The target is a RusA family crossover junction endodeoxyribonuclease from Atopobiaceae.

Target sequence: MAYAKDRLSFWVDGPIKGEGRPRVTMRGTYTPKATREAKARVRAAALAEMPEGAPTPLFSGHFAPVAVAITTWRPLPASRPKAVTHEADTFMPDVDNVAKLVMDALNGIAWEDDRQVTSLSVTKSARTRLRSEMMLVQVWSDETADVPTEDGRGEVAADA

Starting minibinder sequence: MFFADDILIVQLSPNFLFPVRPAELARSPEALRLIRREGVRVIDPDGNVYEPGDPEGFARFLRSLRELVRARRR

Here is the predicted structure of the unmutated complex.
């Protein structure tokens, strides 16, 4: 029930980055600047899509359970032969580092403390000939983590 | 229709949904060939569907993409 359950859903343009140790690359150590810019993009996109009149943070109860889904898309490298239409995205950043970046960026916006996140999904979608590099972030109340509601069946059902 | 800053969804199959900005779609010959394939749909933020099986709607969609490229050159 993705359509009705999302309390916050937003797209983030730009290079897909993850939180983690600096990595040495052909151009030198990957720095906090790129990470900081990626977090800023996440924060800006989230704030732009906050429901009108919503509290800040959106899930302001210290124990309010939250579910998060993150999906990323990147184009195929230009070097791929034309016959290749898609491939799995098995390149850095790792899914856990993407999640760490997004969850850090959403502190104070979506939740008070990321311990509130009780369910997390991160998917690197297949790379294609489409030229997009972007991410979808979806955040909702985690109903599966709530105390079970009274089952009307058990109280009103006549099978007893 | 759609605005230049919208995100369009290209549905390659029921399980393959890929986002694209209109300008990126309009500038990519490979992407333009892709959306002409049978079974491929483009979906805008309002839920309008553009596909070759609706030739009038699809032609209007392609025209809107071309106009975006022309406008950006000015």
């Amino acid at each position: 029930m993705a359509y009705a359950k999302d309390r916050l859903s937003f797209w983030v343009d730009g290079p897909i980055k993850g939180e983690g140790r600096p990595r040495v690359t052909m151009r030198g150590t990957y720095t906090p600047k790129a990470t900081r810019e990626a977090k800023a993009r996440v924060r800006a996109a989230a704030l732009a899509e906050m429901p009108e009149g919503a509290p800040t943070p959106l899930f302001s109860g210290h124990f309010a359970p939250v579910a998060v889904a993150i999906t990323t898309w990147r184009p195929l490298p230009a070097s791929r032969p034309k016959a290749v239409t898609h491939e799995a995205d098995t390149f850095m950043p790792d899914v856990d580092n993407v999640a760490k970046l997004v969850m850090d960026a959403l502190n104070g916006i979506a939740w008070e403390d990321d311990r509130q996140v009780t369910s997390l999904s991160v998917t690197k979608s297949a790379r294609t000939r489409l030229r997009s590099e972007m991410m979808l972030v979806q955040v909702w109340s985690d109903e599966t983590a709530d105390v079970p509601t009274e089952d009307g069946r058990g109280e009103v059902a006549a099978d007893a | 229709m759609f605005f230049a800053d919208d995100i369009l969804i290209v549905q390659l199959s029921p399980n393959f949904l890929f986002p694209v900005r209109p300008a990126e779609l309009a500038r990519s010959p490979e992407a333009l060939r892709l959306i002409r394939r049978e079974g491929v749909r483009v979906i805008d933020p309002d839920g309008n569907v553009y596909e070759p099986g609706d030739p009038e709607g699809f032609a209007r969609f392609l025209r809107s993409l071309r106009e975006l490229v022309r406008a950006r050159r000015r």

All structures and binding outcomes here are computed predictions, not measurements.

## Trial 1

Problem: How does the starting binder, our first baseline, respond to F18S+A31I?

Solution: Predicted affinity falls. In the baseline, the binder's Phe18 extends from its second strand onto target Trp73, Ala126, Thr128 and Leu130, while binder Ala31 only grazes that leucine. Polar serine may suit this largely nonpolar patch poorly, but the variant cannot be placed reliably, and neither substitution is tested alone.

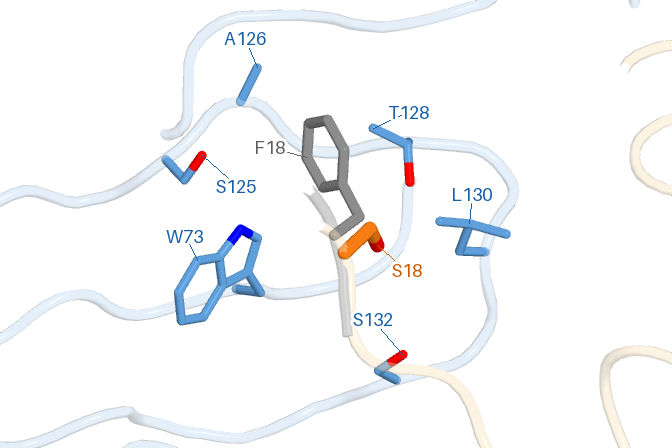
F18S overlaid on the baseline pose, with the old side chain gray, the new one orange and target residues, including Trp73 and Leu130, blue. These views use one predicted model apiece and draw its polar contacts as dashes; a bond that most other predictions lack is treated as absent in the text.

## Trial 2

Problem: What does I7M+F18E+R21E do to the baseline?

Solution: The variant ranks lower and has no dependable docked structure. Binder Ile7 normally rests against target Trp11 and Met134, and binder Arg21 forms a salt bridge with target Asp13. Glu21 could repel that aspartate, while Glu18 would bring charge into a nonpolar patch.

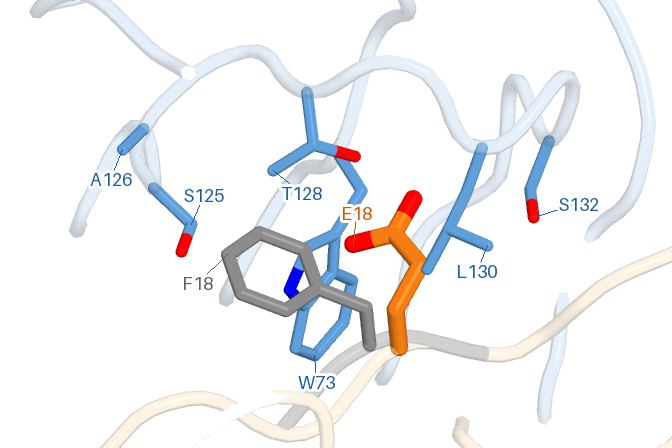
F18E superimposed on the baseline pose beside target Trp73, Thr128 and Leu130.

## Trial 3

Problem: Where does F18A+S28D rank?

Solution: It ranks higher and becomes the baseline. Binder Ser28, in a loop, only brushes target Arg129 and Arg131, whereas Asp28 lies against Arg131 and forms a salt bridge. Binder Ala18 keeps just light contact with target Trp73 and Leu130, but binder Leu12 now reaches target Thr128, and binder Leu34 meets target Arg129. The charge pair and the repacking may together outweigh the lost ring.

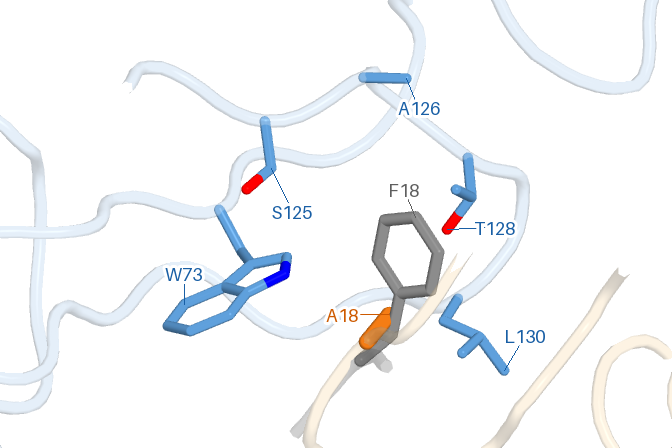
F18A beside target Trp73, Ala126, Thr128 and Leu130.

## Trial 4

Problem: What follows from adding V10W+R21N?

Solution: Computed binding goes down sharply, leaving no trustworthy pose. Asparagine lacks the charge that pairs binder Arg21 with target Asp13. On the binder's first strand, tryptophan may also be too large for the space where Val10 meets target Leu130.

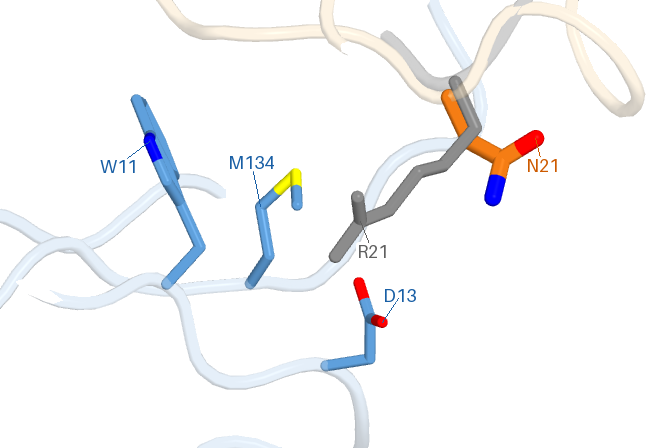
R21N laid over the baseline pose near target Trp11, Asp13 and Met134.

## Trial 5

Problem: How does A4G+E24Q+D28A compare with the baseline?

Solution: It ranks far lower, and its placement is uncertain. Binder Ala4 and Glu24 only skim target Trp11 and Ser132, respectively, while binder Asp28 pairs with target Arg131. Removing that salt bridge is a plausible cause, though the other substitutions may contribute.

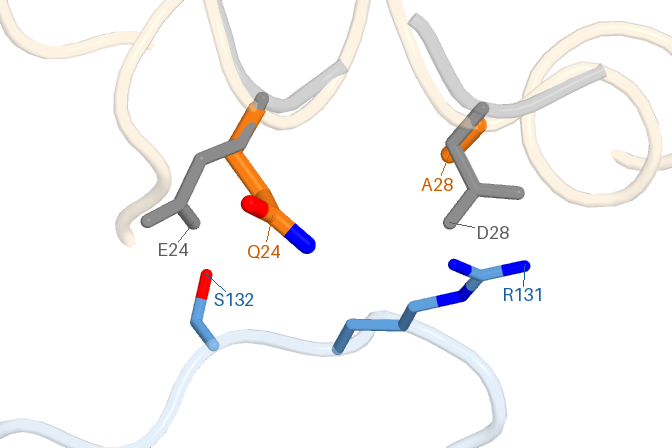
E24Q+D28A overlaid on the baseline pose by target Arg131 and Ser132.

## Trial 6

Problem: What happens with I7Y+P19W?

Solution: Predicted affinity falls steeply. Binder Pro19 nestles against target Trp11, Trp73 and Met134 and makes a backbone hydrogen bond to target Ser132. Binder Ile7 shares this hydrophobic surface. Two large aromatics probably crowd it, although no reliable complex emerges to show how.

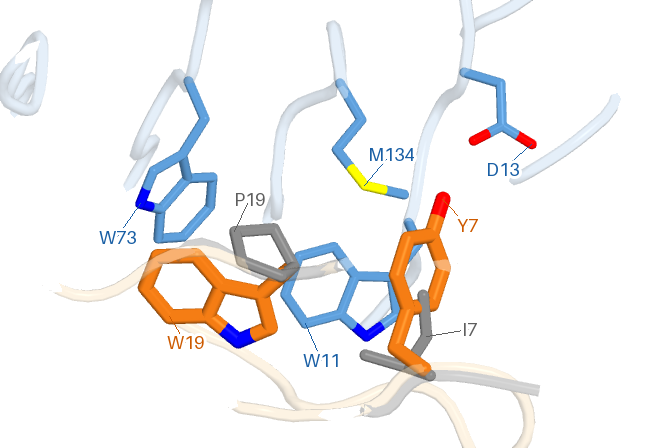
I7Y+P19W superimposed on the baseline pose with target Trp11, Trp73 and Met134.

## Trial 7

Problem: What is the effect of F16V+V40A+P52L?

Solution: Predicted affinity rises greatly, and all three substitutions enter the baseline. Binder position 16 trades phenylalanine's contact with target Ala126 for valine's with target His86. Binder Glu24 settles against target Ser132 and hydrogen bonds to its backbone, while binder Leu34 leaves target Leu130.

Valine favors strands, which may help at position 16. Binder positions 40 and 52 make no lasting target contact before or after, but indirect effects remain possible.

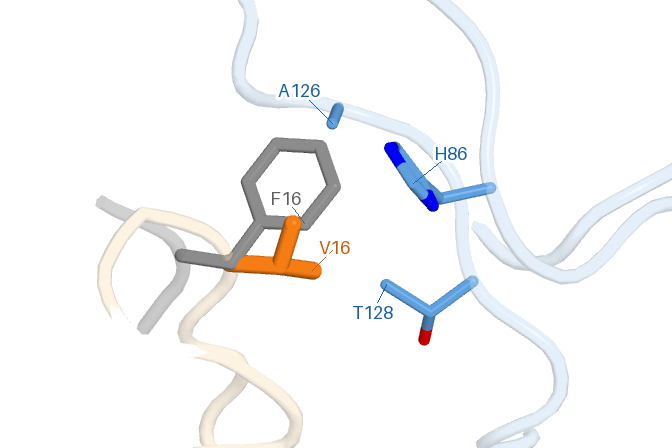
F16V with target His86, Ala126 and Thr128.

## Trial 8

Problem: How does the binder fare with L17E+A31M?

Solution: Computed binding is about unchanged, so the baseline stays. Binder residue 17 keeps its hydrogen bond to target Trp73, made through the backbone, which may explain the tolerance. Binder Met31 adds packing against target Leu130 and Arg131, and binder Val16 and Ala18 gain contacts too. Binder Glu24, however, releases target Ser132, perhaps offsetting those gains.

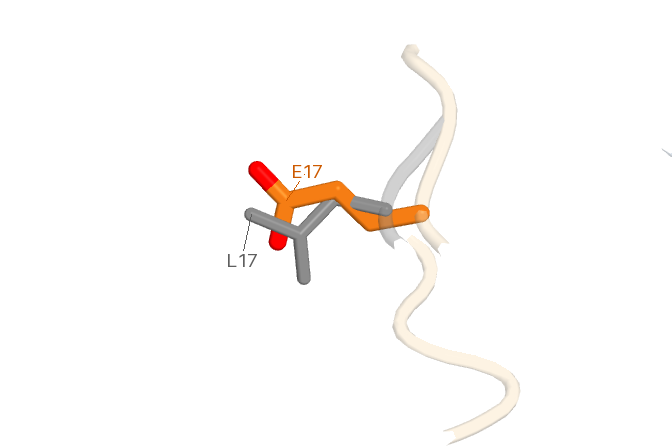
L17E, with no target residue near enough to draw.

## Trial 9

Problem: Where does L12N+D28W+L34W place the design?

Solution: It ranks much lower. Binder Asn12 gives up leucine's packing against target Thr128 and Leu130. Binder Trp28 still touches target Arg131 but cannot form a salt bridge. Binder Trp34 keeps target Arg129 and adds target Thr85, apparently too little compensation for the lost hydrophobic and charge matches.

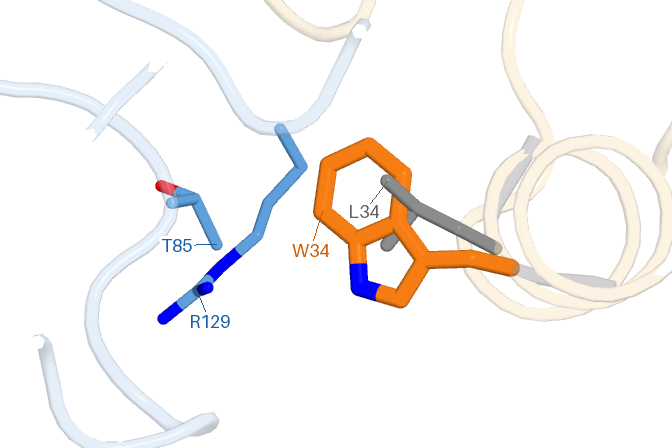
L34W next to target Thr85 and Arg129.

## Trial 10

Problem: What comes of I7V+L12G?

Solution: Computed binding goes down. Binder Val7 preserves isoleucine's contacts with target Trp11 and Met134, whereas Gly12 has no side chain to cover target Thr128 and Leu130, making it the likelier cause. Binder Asp5 also ends up near target Glu49, where the like charges may repel.

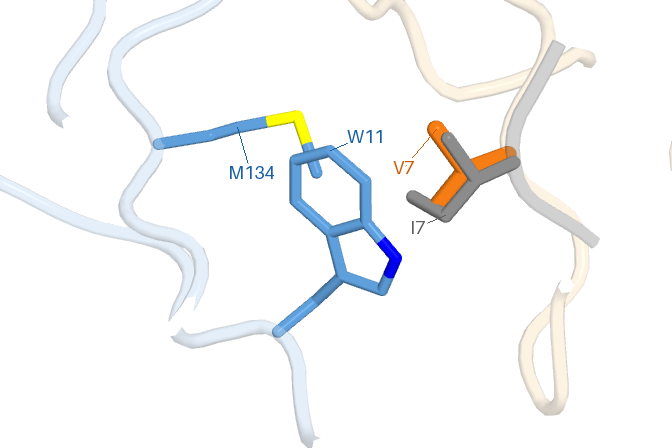
I7V against target Trp11 and Met134.

## Trial 11

Problem: How does the baseline respond to A18Y+V20H?

Solution: There is a large fall in predicted affinity. In the baseline, binder Ala18 lightly touches target Trp73, Thr128 and Leu130, and binder Val20 leans on that same leucine. Larger, more polar rings may keep this strand from seating, but the variant's pose is too uncertain to tell.

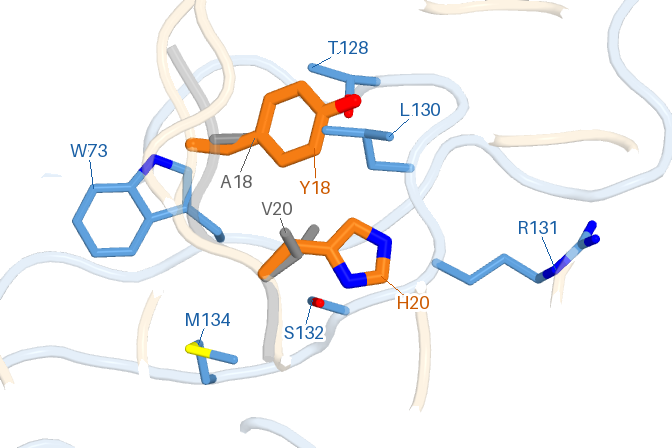
A18Y+V20H laid over the baseline pose near target Trp73, Thr128 and Leu130.

## Trial 12

Problem: What does A23D+A31S+A40V do?

Solution: The rank hardly moves, and the baseline is kept. Binder positions 23 and 40 still lack steady target contacts, and binder Ser31 only grazes target Leu130 and Arg131. Binder Asp28 gains packing against that arginine as binder Glu24 loses target Ser132. Restoring Val40 without evident cost suggests that Ala40 is not central to the gain in trial 7.

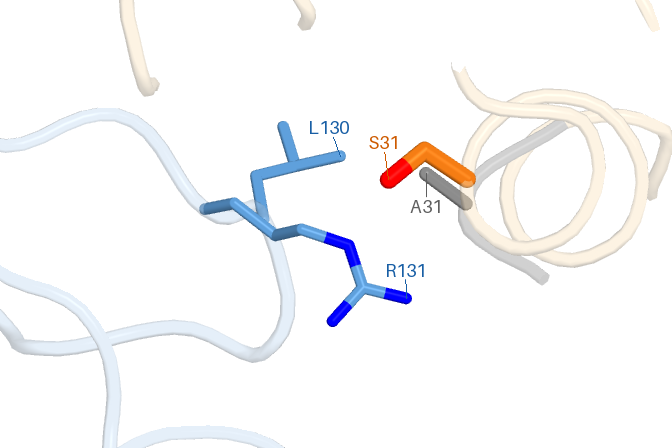
A31S beside target Leu130 and Arg131.

## Trial 13

Problem: How does L12W+V16T+A18F rank?

Solution: It ranks lower. Binder Trp12 adds target His86 to the contacts leucine makes, and binder Phe18 spreads across target Trp73, Arg74, Thr128, Leu130 and Ser132. Meanwhile, binder Thr16 scarcely reaches His86, valine's packing partner, and binder Glu24 loses target Ser132. The contacts do not single out a cause, but broader coverage need not mean a better fit.

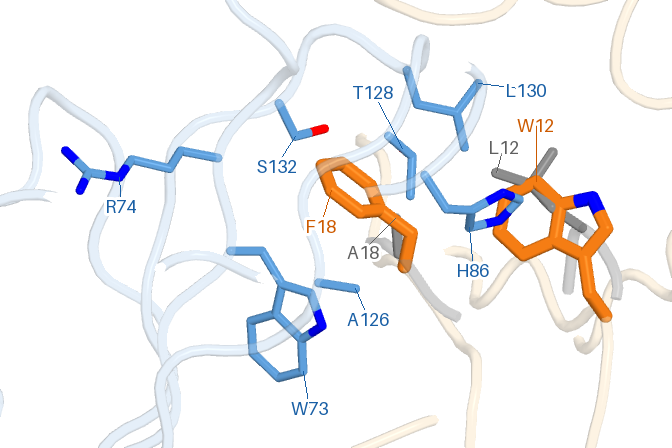
L12W+A18F among target Trp73, Arg74, His86, Thr128 and Leu130.

## Trial 14

Problem: What is the result of V20Q+D28Q?

Solution: Predicted affinity falls. Binder Gln20 retains valine's contact with target Leu130 and hydrogen bonds to target Ser132, which binder Glu24 lets go. Binder Gln28 lies against target Arg131 without a salt bridge. As in trials 5 and 9, losing the negative charge at position 28 is a likely contributor.

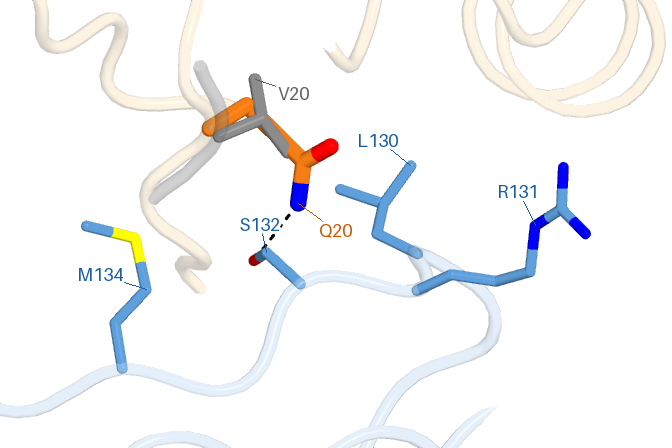
V20Q with target Leu130, Arg131, Ser132 and Met134.

## Trial 15

Problem: What happens with L17F+A18V?

Solution: Computed binding goes up, and both substitutions join the baseline. Binder Val18 turns alanine's glancing contacts with target Thr128 and Leu130 into real packing, while binder Phe17 keeps the backbone hydrogen bond to target Trp73. Binder Glu30 gains a salt bridge with target Lys82, and binder Glu24 parts from target Ser132. Valine may offer a good size between alanine and phenylalanine, though its effect is not separated from that of Phe17.

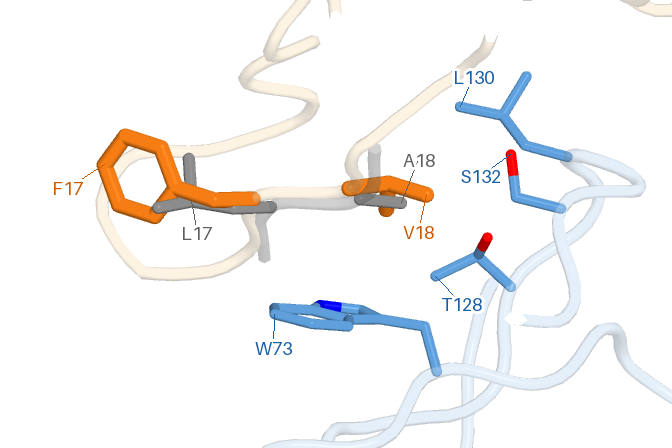
L17F+A18V beside target Trp73, Thr128, Leu130 and Ser132.

## Trial 16

Problem: How does R21I+E30W+A31I compare with the baseline?

Solution: The variant ranks far lower, with no convincing binding pose. Binder Arg21 pairs with target Asp13 and rests on target Met134, while binder Glu30 bridges to target Lys82 and Arg131. Uncharged replacements cannot form these salt bridges, which probably matters more than enlarging the lightly engaged Ala31.

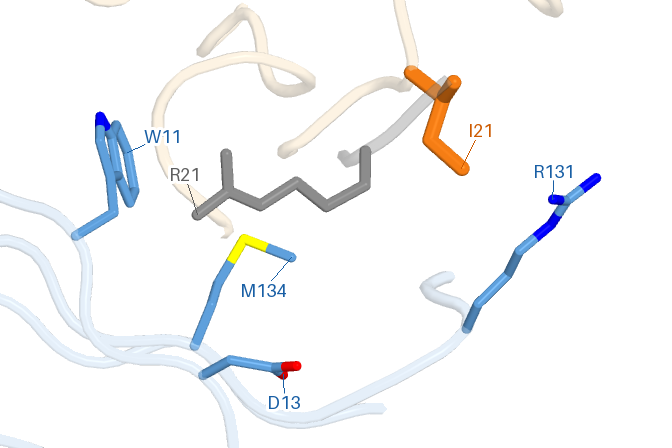
R21I near target Trp11, Asp13, Arg131 and Met134.

## What the predictions favor

The best design comes from trial 15 and ranks far higher than the start. It carries F16V+L17F+F18V+S28D+V40A+P52L.

Final sequence: MFFADDILIVQLSPNVFVPVRPAELARDPEALRLIRREGARVIDPDGNVYELGDPEGFARFLRSLRELVRARRR

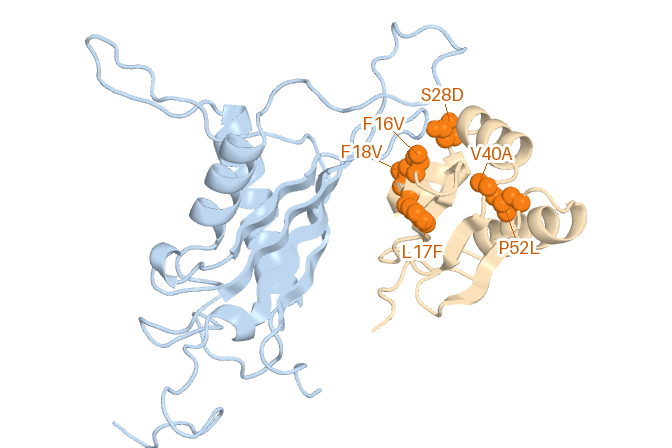
The final complex, with the target pale blue, the binder pale orange and side chains that differ from the start as orange spheres.

Because every trial combines substitutions, preferences at single positions are inferences. The predictions favor compact nonpolar side chains at the center of the interface. Binder Ile7 and Pro19 cover the surface around target Trp11 and Met134. Binder Val10, Leu12 and Val18 gather around target Leu130, and binder Val16 meets target His86. Backbone hydrogen bonds from binder residues 17 and 19 tie the second strand to target Trp73 and Ser132.

Around this center, the predictions favor complementary charges: binder Arg21 for target Asp13, binder Asp28 and Glu30 for target Arg131, and Glu30 also for target Lys82. The final model additionally pairs binder Arg72 with target Glu49 and sets binder Leu34 against target Arg129. Binder positions 17, 23, 31 and 40 appear more tolerant, and the contacts of Glu24 seem dispensable.

The changes to avoid in the binder, by these predictions, are removing the charges at positions 21, 28 and 30, stripping the nonpolar side chain from 12, placing polar residues at 18 or 20, and crowding positions 7, 10, 12, 18 or 19 with large aromatic rings.